Scientist: The target is a DUF2493 domain-containing protein, with this sequence: MAAGGVSKILACGGREYRDYRRLSSVLDNLCHERGWIVGSPDGLWMPNVTVISGMARGADTLAVDWATDNFCPTLKFYADWDTHGKAAGPIRNQQMIDEGKPDLVVAFPGGRGTADMVRRSRKAGIEVVEILA

The starting minibinder is: MTLEEFEKKVEELAKKIDSGEIKTKEDVDKVVLELKKEINESEDPAFDDEVKFLFTFVAEEILEEPDPEEAAKDLKIHIKVIAEMAKPKKNQ

Computed backbone of the complex, before any changes:
């Protein structure tokens, strides 16, 4: 029933992304399609992943909300704006790769920070699913 | 530009920001754009593709910051971060 290892999804996107229903549907479907679920022979199931979040507003926060609603653990990474200034986001994004070790990156619509996360993930050889607006 | 030249410029620019010599949004943007050019055109191996990309990323963030005081603060912080990231690793 339970797997030995739990897959890790990093969800990112814009600070103005607010569509929780779409985010929830996307993450539910990806978990189901990938078999990252726990369930019974009767077909009822729940997502079984750890969610990695950069803790920005928007998509990052919605992903944590989704994890909470589905009883999934989270790995939270915070940008240190005081120390790194405008580089804090990219530095935090690299930390999510190096320390979080995501199995999948799901990128909801966003801006420069989301593009940075996608670039870093692909450079690291991590699968990226980009969600169109 | 070499890493040593950049490190000296970081100290110089920090002093100019603190003294008010670099104060207006136009002052900050001019410095940011000049540094962006110098770093991206540099052949010093300390400025690898990641350092160049990171500076470009932050330069665009600073250029979009309308408050001159915040932009100057960001410039001062970011040039120090880039200088640290460009340093060769200590023997591993």
């Amino acid at each position: 029933m339970a797997a030995g290892g739990v897959s890790k999804i990093l969800a990112c996107g814009g600070r103005e992304y607010r569509d929780y229903r779409r985010l929830s549907s996307v993450l539910d479907n990806l978990c189901h399609e990938r078999g990252w679920i726990v369930g019974s022979p009767d077909g009822l199931w729940m997502p079984n992943v750890t969610v990695i979040s950069g803790m920005a507003r928007g998509a990052d926060t919605l992903a944590v909300d989704w994890a909470t609603d589905n009883f999934c653990p989270t790995l939270k990474f915070y940008a240190d704006w005081d120390t790194h200034g405008k580089a804090a986001g990219p530095i935090r994004n690299q930390q999510m790769i190096d320390e979080g070790k995501p199995d999948l990156v799901v990128a909801f619509p966003g801006g420069r920070g989301t593009a940075d996360m996608v670039r870093r993930s692909r450079k690291a050889g991590i699968e990226v699913v980009e969600i169109l607006a | 530009m070499t890493l040593e030249e950049f490190e000296k410029k970081v100290e110089e620019l920090a002093k100019k920001i603190d003294s008010g010599e670099i104060k207006t949004k136009e002052d900050v943007d001019k410095v940011v754009l000049e540094l962006k050019k110098e770093i991206n055109e540099s052949e010093d191996p300390a400025f690898d593709d990641e350092v160049k990309f990171l500076f470009t990323f932050v330069a665009e963030e600073i250029l979009e910051e309308p408050d001159p005081e915040e932009a100057a603060k960001d410039l001062k912080i970011h040039i120090k971060v880039i200088a640290e990231m460009a340093k060769p690793k200590k023997n591993q």

Colleague: All structures and binding outcomes here are computed, not measured.

Scientist: What happens when the binder's phenylalanine 53 goes to aspartate and phenylalanine 57 to lysine, both in helix 3?

Colleague: The predicted effect is negative, and the mutant cannot be placed reliably on the target. Originally, Phe53 rests against the target's Arg119, and Phe57 against its Pro90, Arg112, Gly113 and Asp116. Charged replacements probably lose that broad nonpolar contact. The starting design remains the running best.

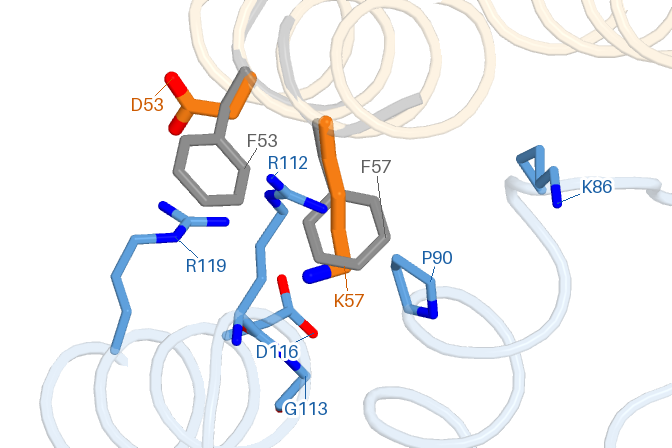
Phenylalanine 53 to aspartate and phenylalanine 57 to lysine, overlaid on the earlier pose near target Pro90, Arg112 and Arg119, with old side chains gray, new ones orange and target residues blue. The close-ups each come from a single predicted structure, whose polar contacts are dashed; some don't hold up in repeat predictions, and the text doesn't count them.

Scientist: What about phenylalanine 57 to valine, with isoleucine 77 to valine in helix 4?

Colleague: This is a poorer predicted binder, with an uncertain position on the target. Both side chains stay hydrophobic but shrink, so they may fall short of the target's Pro90 and His84, respectively.

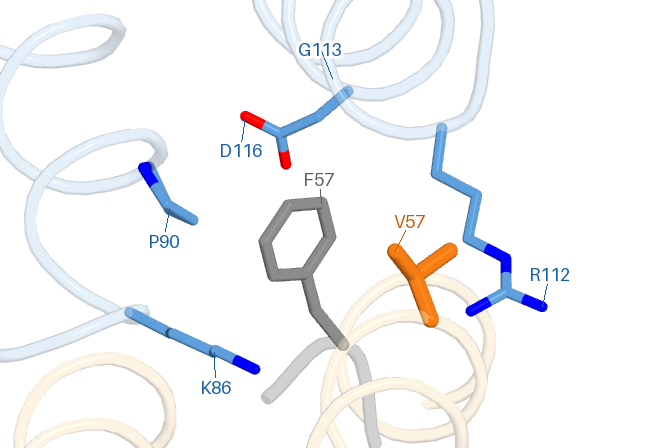
Phenylalanine 57 to valine, beside target Pro90, Arg112 and Asp116.

Scientist: And aspartate 74 to glycine with valine 81 to tyrosine, both in helix 4?

Colleague: The pair is predicted to diminish binding, and no dependable complex emerges. Glycine gives up Asp74's salt bridge to the target's Lys86 and may loosen the helix. Tyrosine could also crowd the target's His84, where Val81 sits.

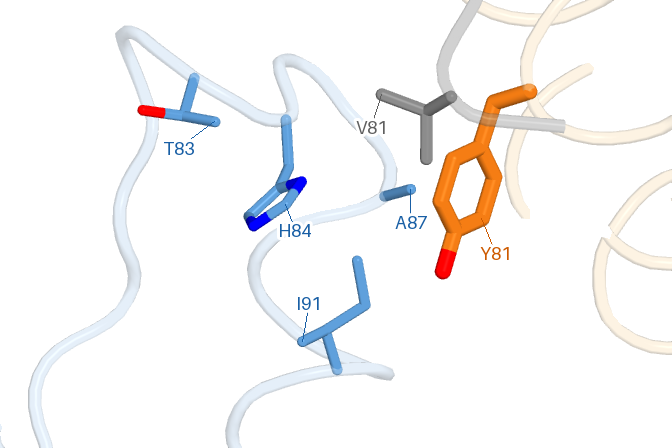
Valine 81 to tyrosine, near target His84, Ala87 and Ile91.

Scientist: How does phenylalanine 57 to tyrosine fare with valine 81 to threonine?

Colleague: The predicted effect is roughly neutral, so neither is kept. Tyr57 retains an aromatic ring and the same target partners, while the more polar Thr81 only grazes the target's His84.

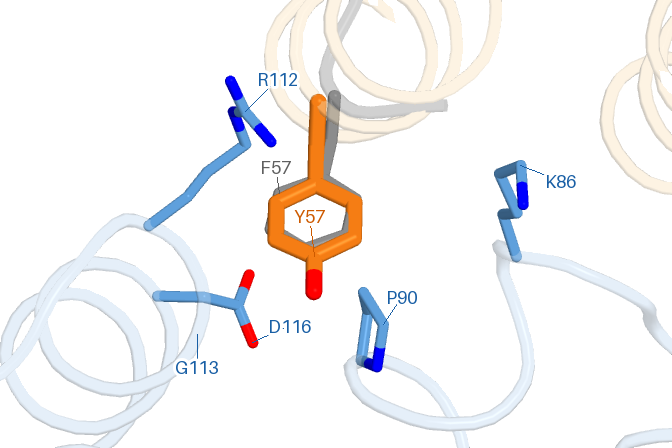
Phenylalanine 57 to tyrosine, beside target Pro90, Arg112, Gly113 and Asp116.

Scientist: Suppose glutamate 64 goes to aspartate in helix 3, and methionine 85 to histidine in helix 4?

Colleague: That is a better predicted binder, and it becomes the running best with both mutations. The shorter Asp64 preserves the salt bridge to the target's Arg112, and His85 takes over methionine's contact with the target's Ile91. The binder's Leu54 now reaches Ile91 too, which may help, though neither mutation can be credited alone.

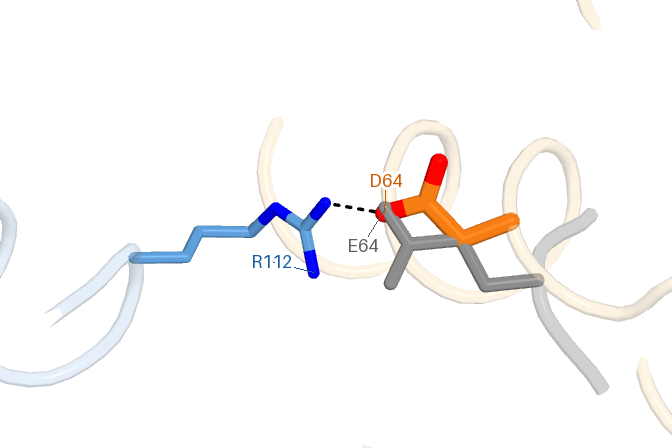
Glutamate 64 to aspartate, next to target Arg112.

Scientist: From there, what about phenylalanine 57 to tyrosine with histidine 85 to tryptophan?

Colleague: Together they are predicted to diminish binding. Trp85 still meets the target's Ile91, while Tyr57 loses touch with the target's Gly113. Tyrosine appeared tolerable earlier, so tryptophan's bulk may be responsible, but the background differs too.

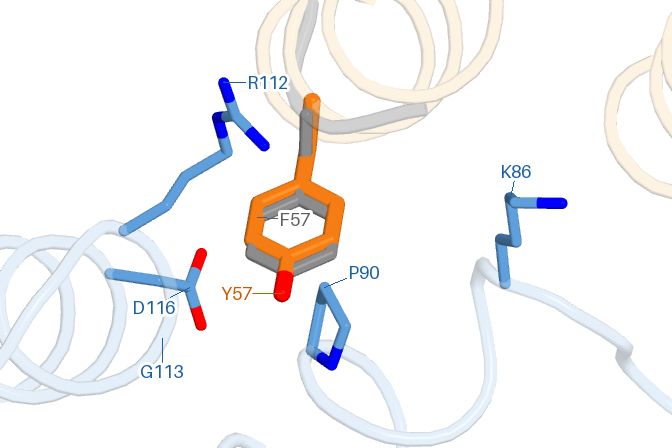
Phenylalanine 57 to tyrosine, near target Pro90, Arg112, Gly113 and Asp116.

Scientist: What does phenylalanine 57 to valine do alongside glutamate 60 to alanine?

Colleague: The predicted effect is strongly negative, leaving the binding arrangement unresolved. In the running best, both helix 3 residues lean against the target's Arg112. Shortening them probably strips away much of the surface supporting that long side chain.

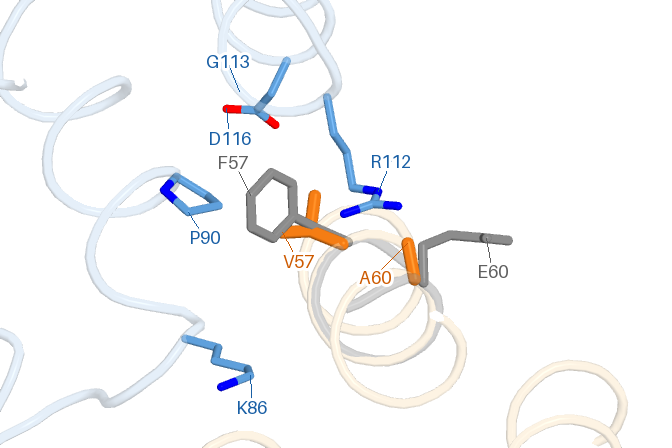
Phenylalanine 57 to valine and glutamate 60 to alanine, overlaid on the earlier pose near target Pro90 and Arg112.

Scientist: And phenylalanine 57 to leucine with aspartate 64 to asparagine?

Colleague: It is a much poorer predicted binder, with no reliable placement. Leucine lacks the flat face that Phe57 presents to the target's Pro90 and Arg112, and neutral asparagine cannot reproduce Asp64's salt bridge to that arginine. Either loss could matter.

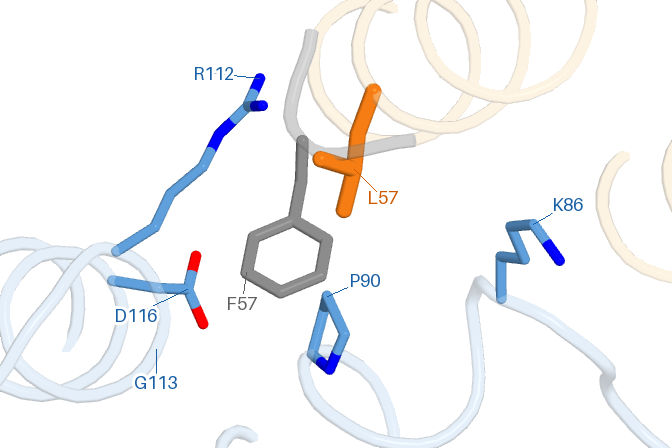
Phenylalanine 57 to leucine, beside target Pro90, Arg112 and Asp116.

Scientist: What comes of phenylalanine 53 to asparagine, with histidine 78 to leucine in helix 4?

Colleague: They are predicted to boost binding greatly, and both enter the running best. Asn53 stays against the target's Arg119. His78 lay along the target's Gly85 and Lys86 loop, hydrogen bonding to the Lys86 backbone, whereas Leu78 makes no lasting contact.

Elsewhere, the binder's Val58 gains contact with Lys86, and its Glu65 forms a salt bridge there. However, its Asp49 loses a bridge to the target's Lys123, and Leu54 leaves the target's Ile91. These exchanges do not readily explain so large a gain.

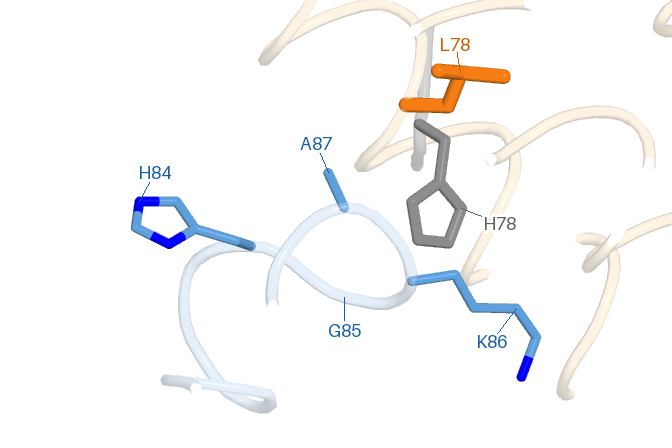
Histidine 78 to leucine, beside target His84, Gly85, Lys86 and Ala87.

Scientist: How about asparagine 53 to histidine with valine 58 to isoleucine, both in helix 3?

Colleague: The predicted effect is sharply negative. His53 keeps the target's Arg119 and adds a hydrogen bond to its Asp116, while Ile58 touches its Lys86 and Ala87 as valine does. But the binder's Leu54 loses Ala87, suggesting that the extra bulk disturbs a close fit.

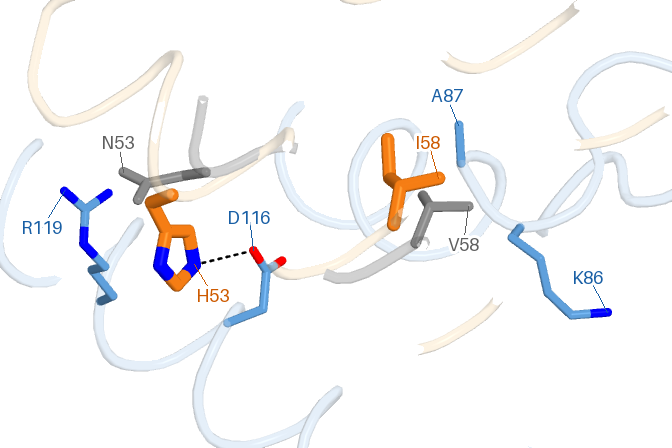
Asparagine 53 to histidine and valine 58 to isoleucine, near target Lys86, Ala87, Asp116 and Arg119.

Scientist: Along the same helix, what about glutamate 61 to leucine and isoleucine 62 to leucine?

Colleague: This mutant is a poorer predicted binder. Leu61 touches the target's Lys86 and Arg112 but cannot form glutamate's salt bridge with the arginine, a plausible cost. Position 62 only brushes Lys86 either way. The binder's Phe57 and Glu60 also lose contact with the target's Gly113 and Arg112, respectively.

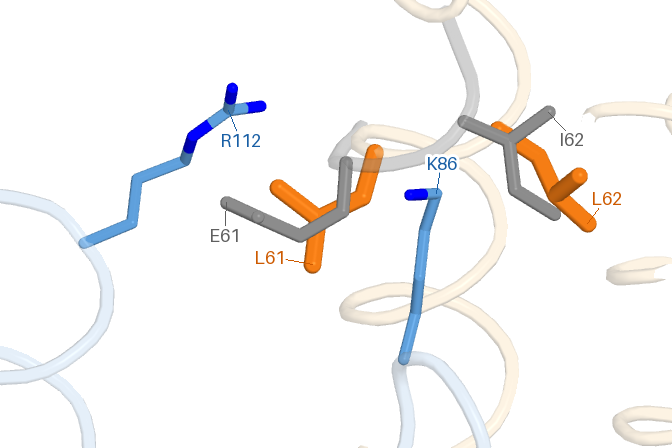
Glutamate 61 to leucine and isoleucine 62 to leucine, near target Lys86 and Arg112.

Scientist: And phenylalanine 57 to alanine with valine 58 to isoleucine?

Colleague: Those are predicted to diminish binding severely, and the complex becomes uncertain. Alanine's methyl group probably leaves a gap where the ring spans the target's Pro90 and Arg112, and slightly enlarging the neighboring side chain is unlikely to fill it.

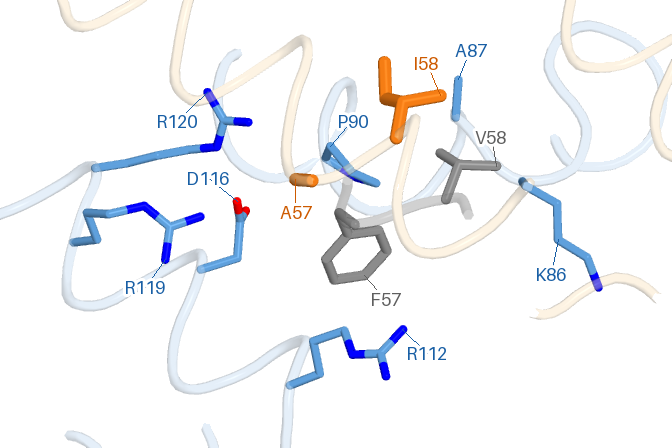
Phenylalanine 57 to alanine and valine 58 to isoleucine, near target Lys86, Ala87, Pro90 and Arg112.

Scientist: What about phenylalanine 6 to tyrosine in helix 1, with leucine 78 to asparagine?

Colleague: The predicted effect is positive, and the running best takes both. Position 6 has no persistent target contact before or after. Asn78, unlike leucine, nestles against the target's Gly85 and Lys86 and hydrogen bonds to the backbone of its His84 and Lys86. A small amide suits exposed backbone, making this the likelier contributor, although Tyr6 could act indirectly.

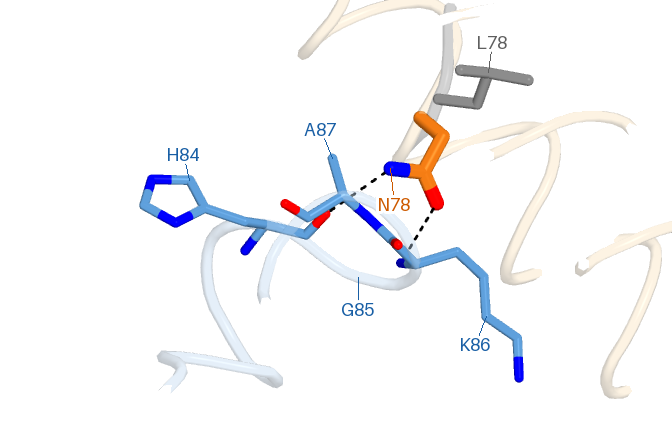
Leucine 78 to asparagine, beside target His84, Gly85, Lys86 and Ala87.

Scientist: Suppose glutamate 60 goes to glutamine, and glutamate 65, in the loop after helix 3, to phenylalanine?

Colleague: That is predicted to diminish binding. Gln60 stays against the target's Arg112 but loses the salt bridge Glu60 makes in the running best. Phe65, like the glutamate it replaces, just skims the target's Lys86. Removing two negative charges probably weakens attraction to this basic surface.

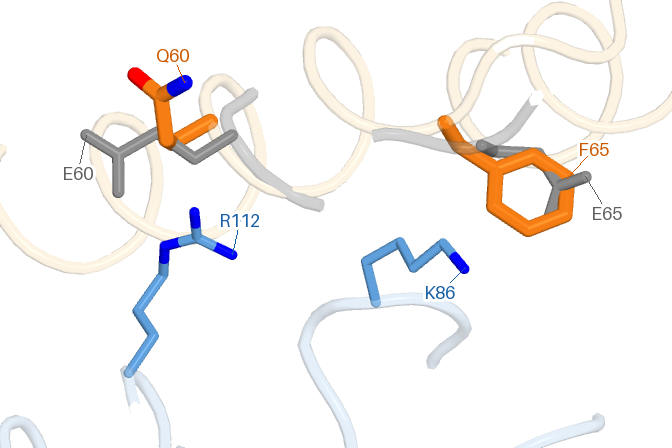
Glutamate 60 to glutamine and glutamate 65 to phenylalanine, near target Lys86 and Arg112.

Scientist: How does asparagine 53 to serine do with phenylalanine 57 to tyrosine?

Colleague: It is a poorer predicted binder. Ser53 swaps asparagine's close packing against the target's Arg119 for a hydrogen bond, and Tyr57 keeps the ring's usual partners. The binder's Glu50 no longer lies against the target's Lys123. Lost packing may outweigh the new bond.

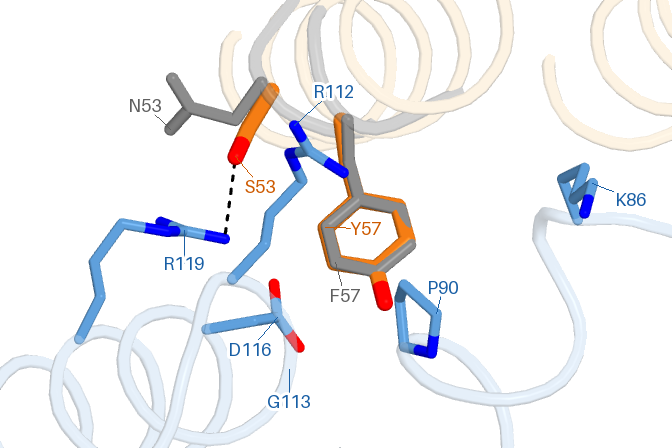
Asparagine 53 to serine and phenylalanine 57 to tyrosine, near target Pro90, Arg112, Asp116 and Arg119.

Scientist: What if aspartate 64 goes to glutamate and asparagine 78 to histidine, restoring their starting residues?

Colleague: The predicted effect is heavily negative. Glu64 still pairs with the target's Arg112. His78 retains the hydrogen bond to the target's Lys86 backbone but lacks the one to His84. The shorter side chains may fit more precisely, though that one lost bond hardly accounts for the whole drop.

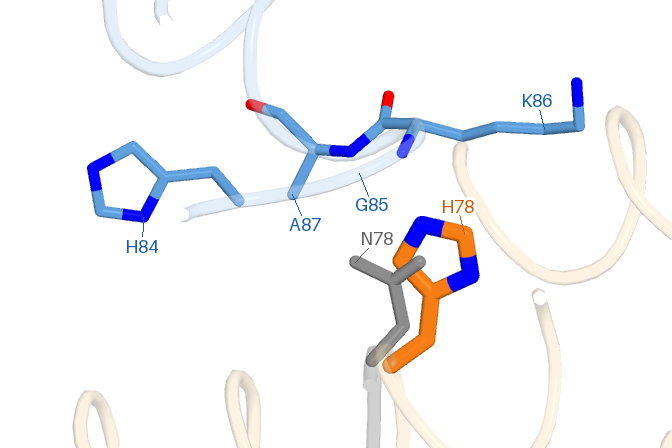
Asparagine 78 to histidine, beside target His84, Gly85, Lys86 and Ala87.

Scientist: And glutamate 50 to glutamine in helix 3, with asparagine 78 to tyrosine?

Colleague: This is a far poorer predicted binder, without a trustworthy placement. In the running best, Glu50 forms salt bridges with the target's Arg119, Arg120 and Lys123, which glutamine cannot do. Tyrosine is also probably too large to copy asparagine's backbone hydrogen bonds.

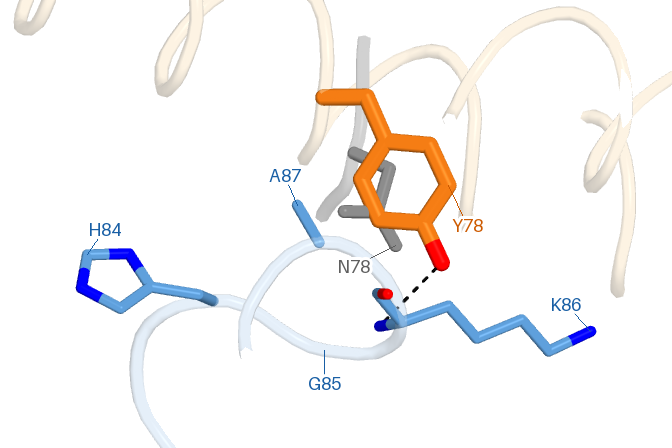
Asparagine 78 to tyrosine, beside target His84, Gly85, Lys86 and Ala87.

Scientist: What about glutamate 50 to phenylalanine with asparagine 53 to tyrosine?

Colleague: They are predicted to diminish binding substantially. Phe50 abandons the salt bridges and only glances off the target's Arg120. Tyr53 keeps the target's Arg119 and adds packing and a hydrogen bond with its Asp116, apparently too little compensation. The binder's Asn78 also shifts a backbone hydrogen bond from the target's His84 to Ala87.

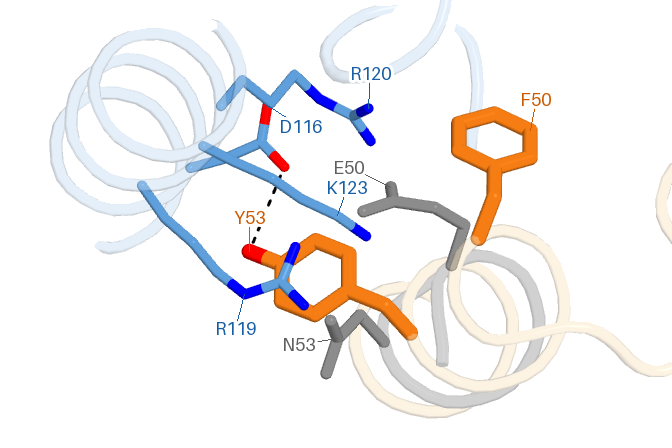
Glutamate 50 to phenylalanine and asparagine 53 to tyrosine, near target Asp116, Arg119, Arg120 and Lys123.

Scientist: And glutamate 61 to glutamine with aspartate 74 to proline?

Colleague: The predicted effect is strongly negative. Gln61 gains a hydrogen bond to the target's Lys86 backbone but forfeits the salt bridge to its Arg112, and the binder's Glu60 stops resting against that arginine. Pro74 touches Lys86 without aspartate's charge pairing, and may distort helix 4.

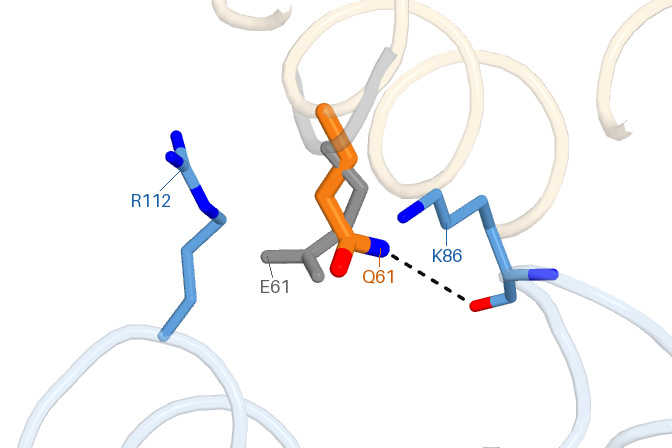
Glutamate 61 to glutamine, near target Lys86 and Arg112.

Scientist: Which design comes out best overall?

Colleague: The one carrying Tyr6, Asn53, Asp64, Asn78 and His85. It is a far better predicted binder than the start, with a confidently modelled interface: MTLEEYEKKVEELAKKIDSGEIKTKEDVDKVVLELKKEINESEDPAFDDEVKNLFTFVAEEILDEPDPEEAAKDLKINIKVIAEHAKPKKNQ

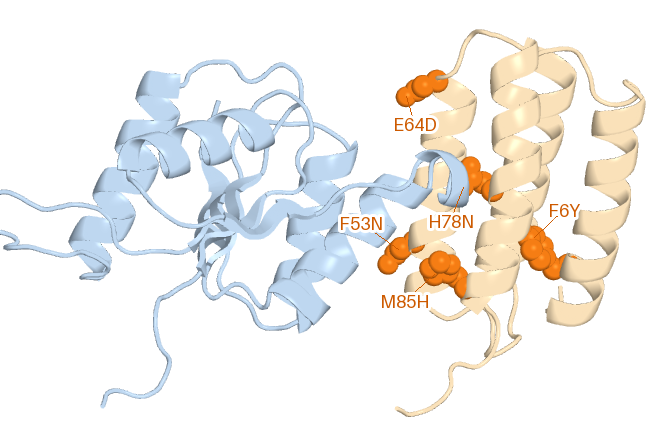
The whole final complex, with the target pale blue, the binder pale orange and side chains that differ from the start as orange spheres.

Scientist: So what does this target want from a binder?

Colleague: The predictions favor a nonpolar center on helix 3, flanked by acids. Binder position 57 suits an aromatic ring, preferably phenylalanine, across the target's Pro90, Arg112, Gly113 and Asp116, with Leu54 and Val58 against the target's Ala87. Among the binder's acids, Glu50 faces the target's Arg119, Arg120 and Lys123; Glu60, Glu61 and Asp64 surround its Arg112; and Asp74 pairs with its Lys86.

They also favor asparagine at binder position 78 for the target's loop backbone and at 53 beside its Arg119, with Val81 and His85 covering its His84 and Ile91. Because the mutations come in pairs, these individual preferences are inferences. The changes to avoid, by these predictions, are losing the ring at 57, neutralizing those acids, and adding bulk to the best design at 53, 58, 78 or 85.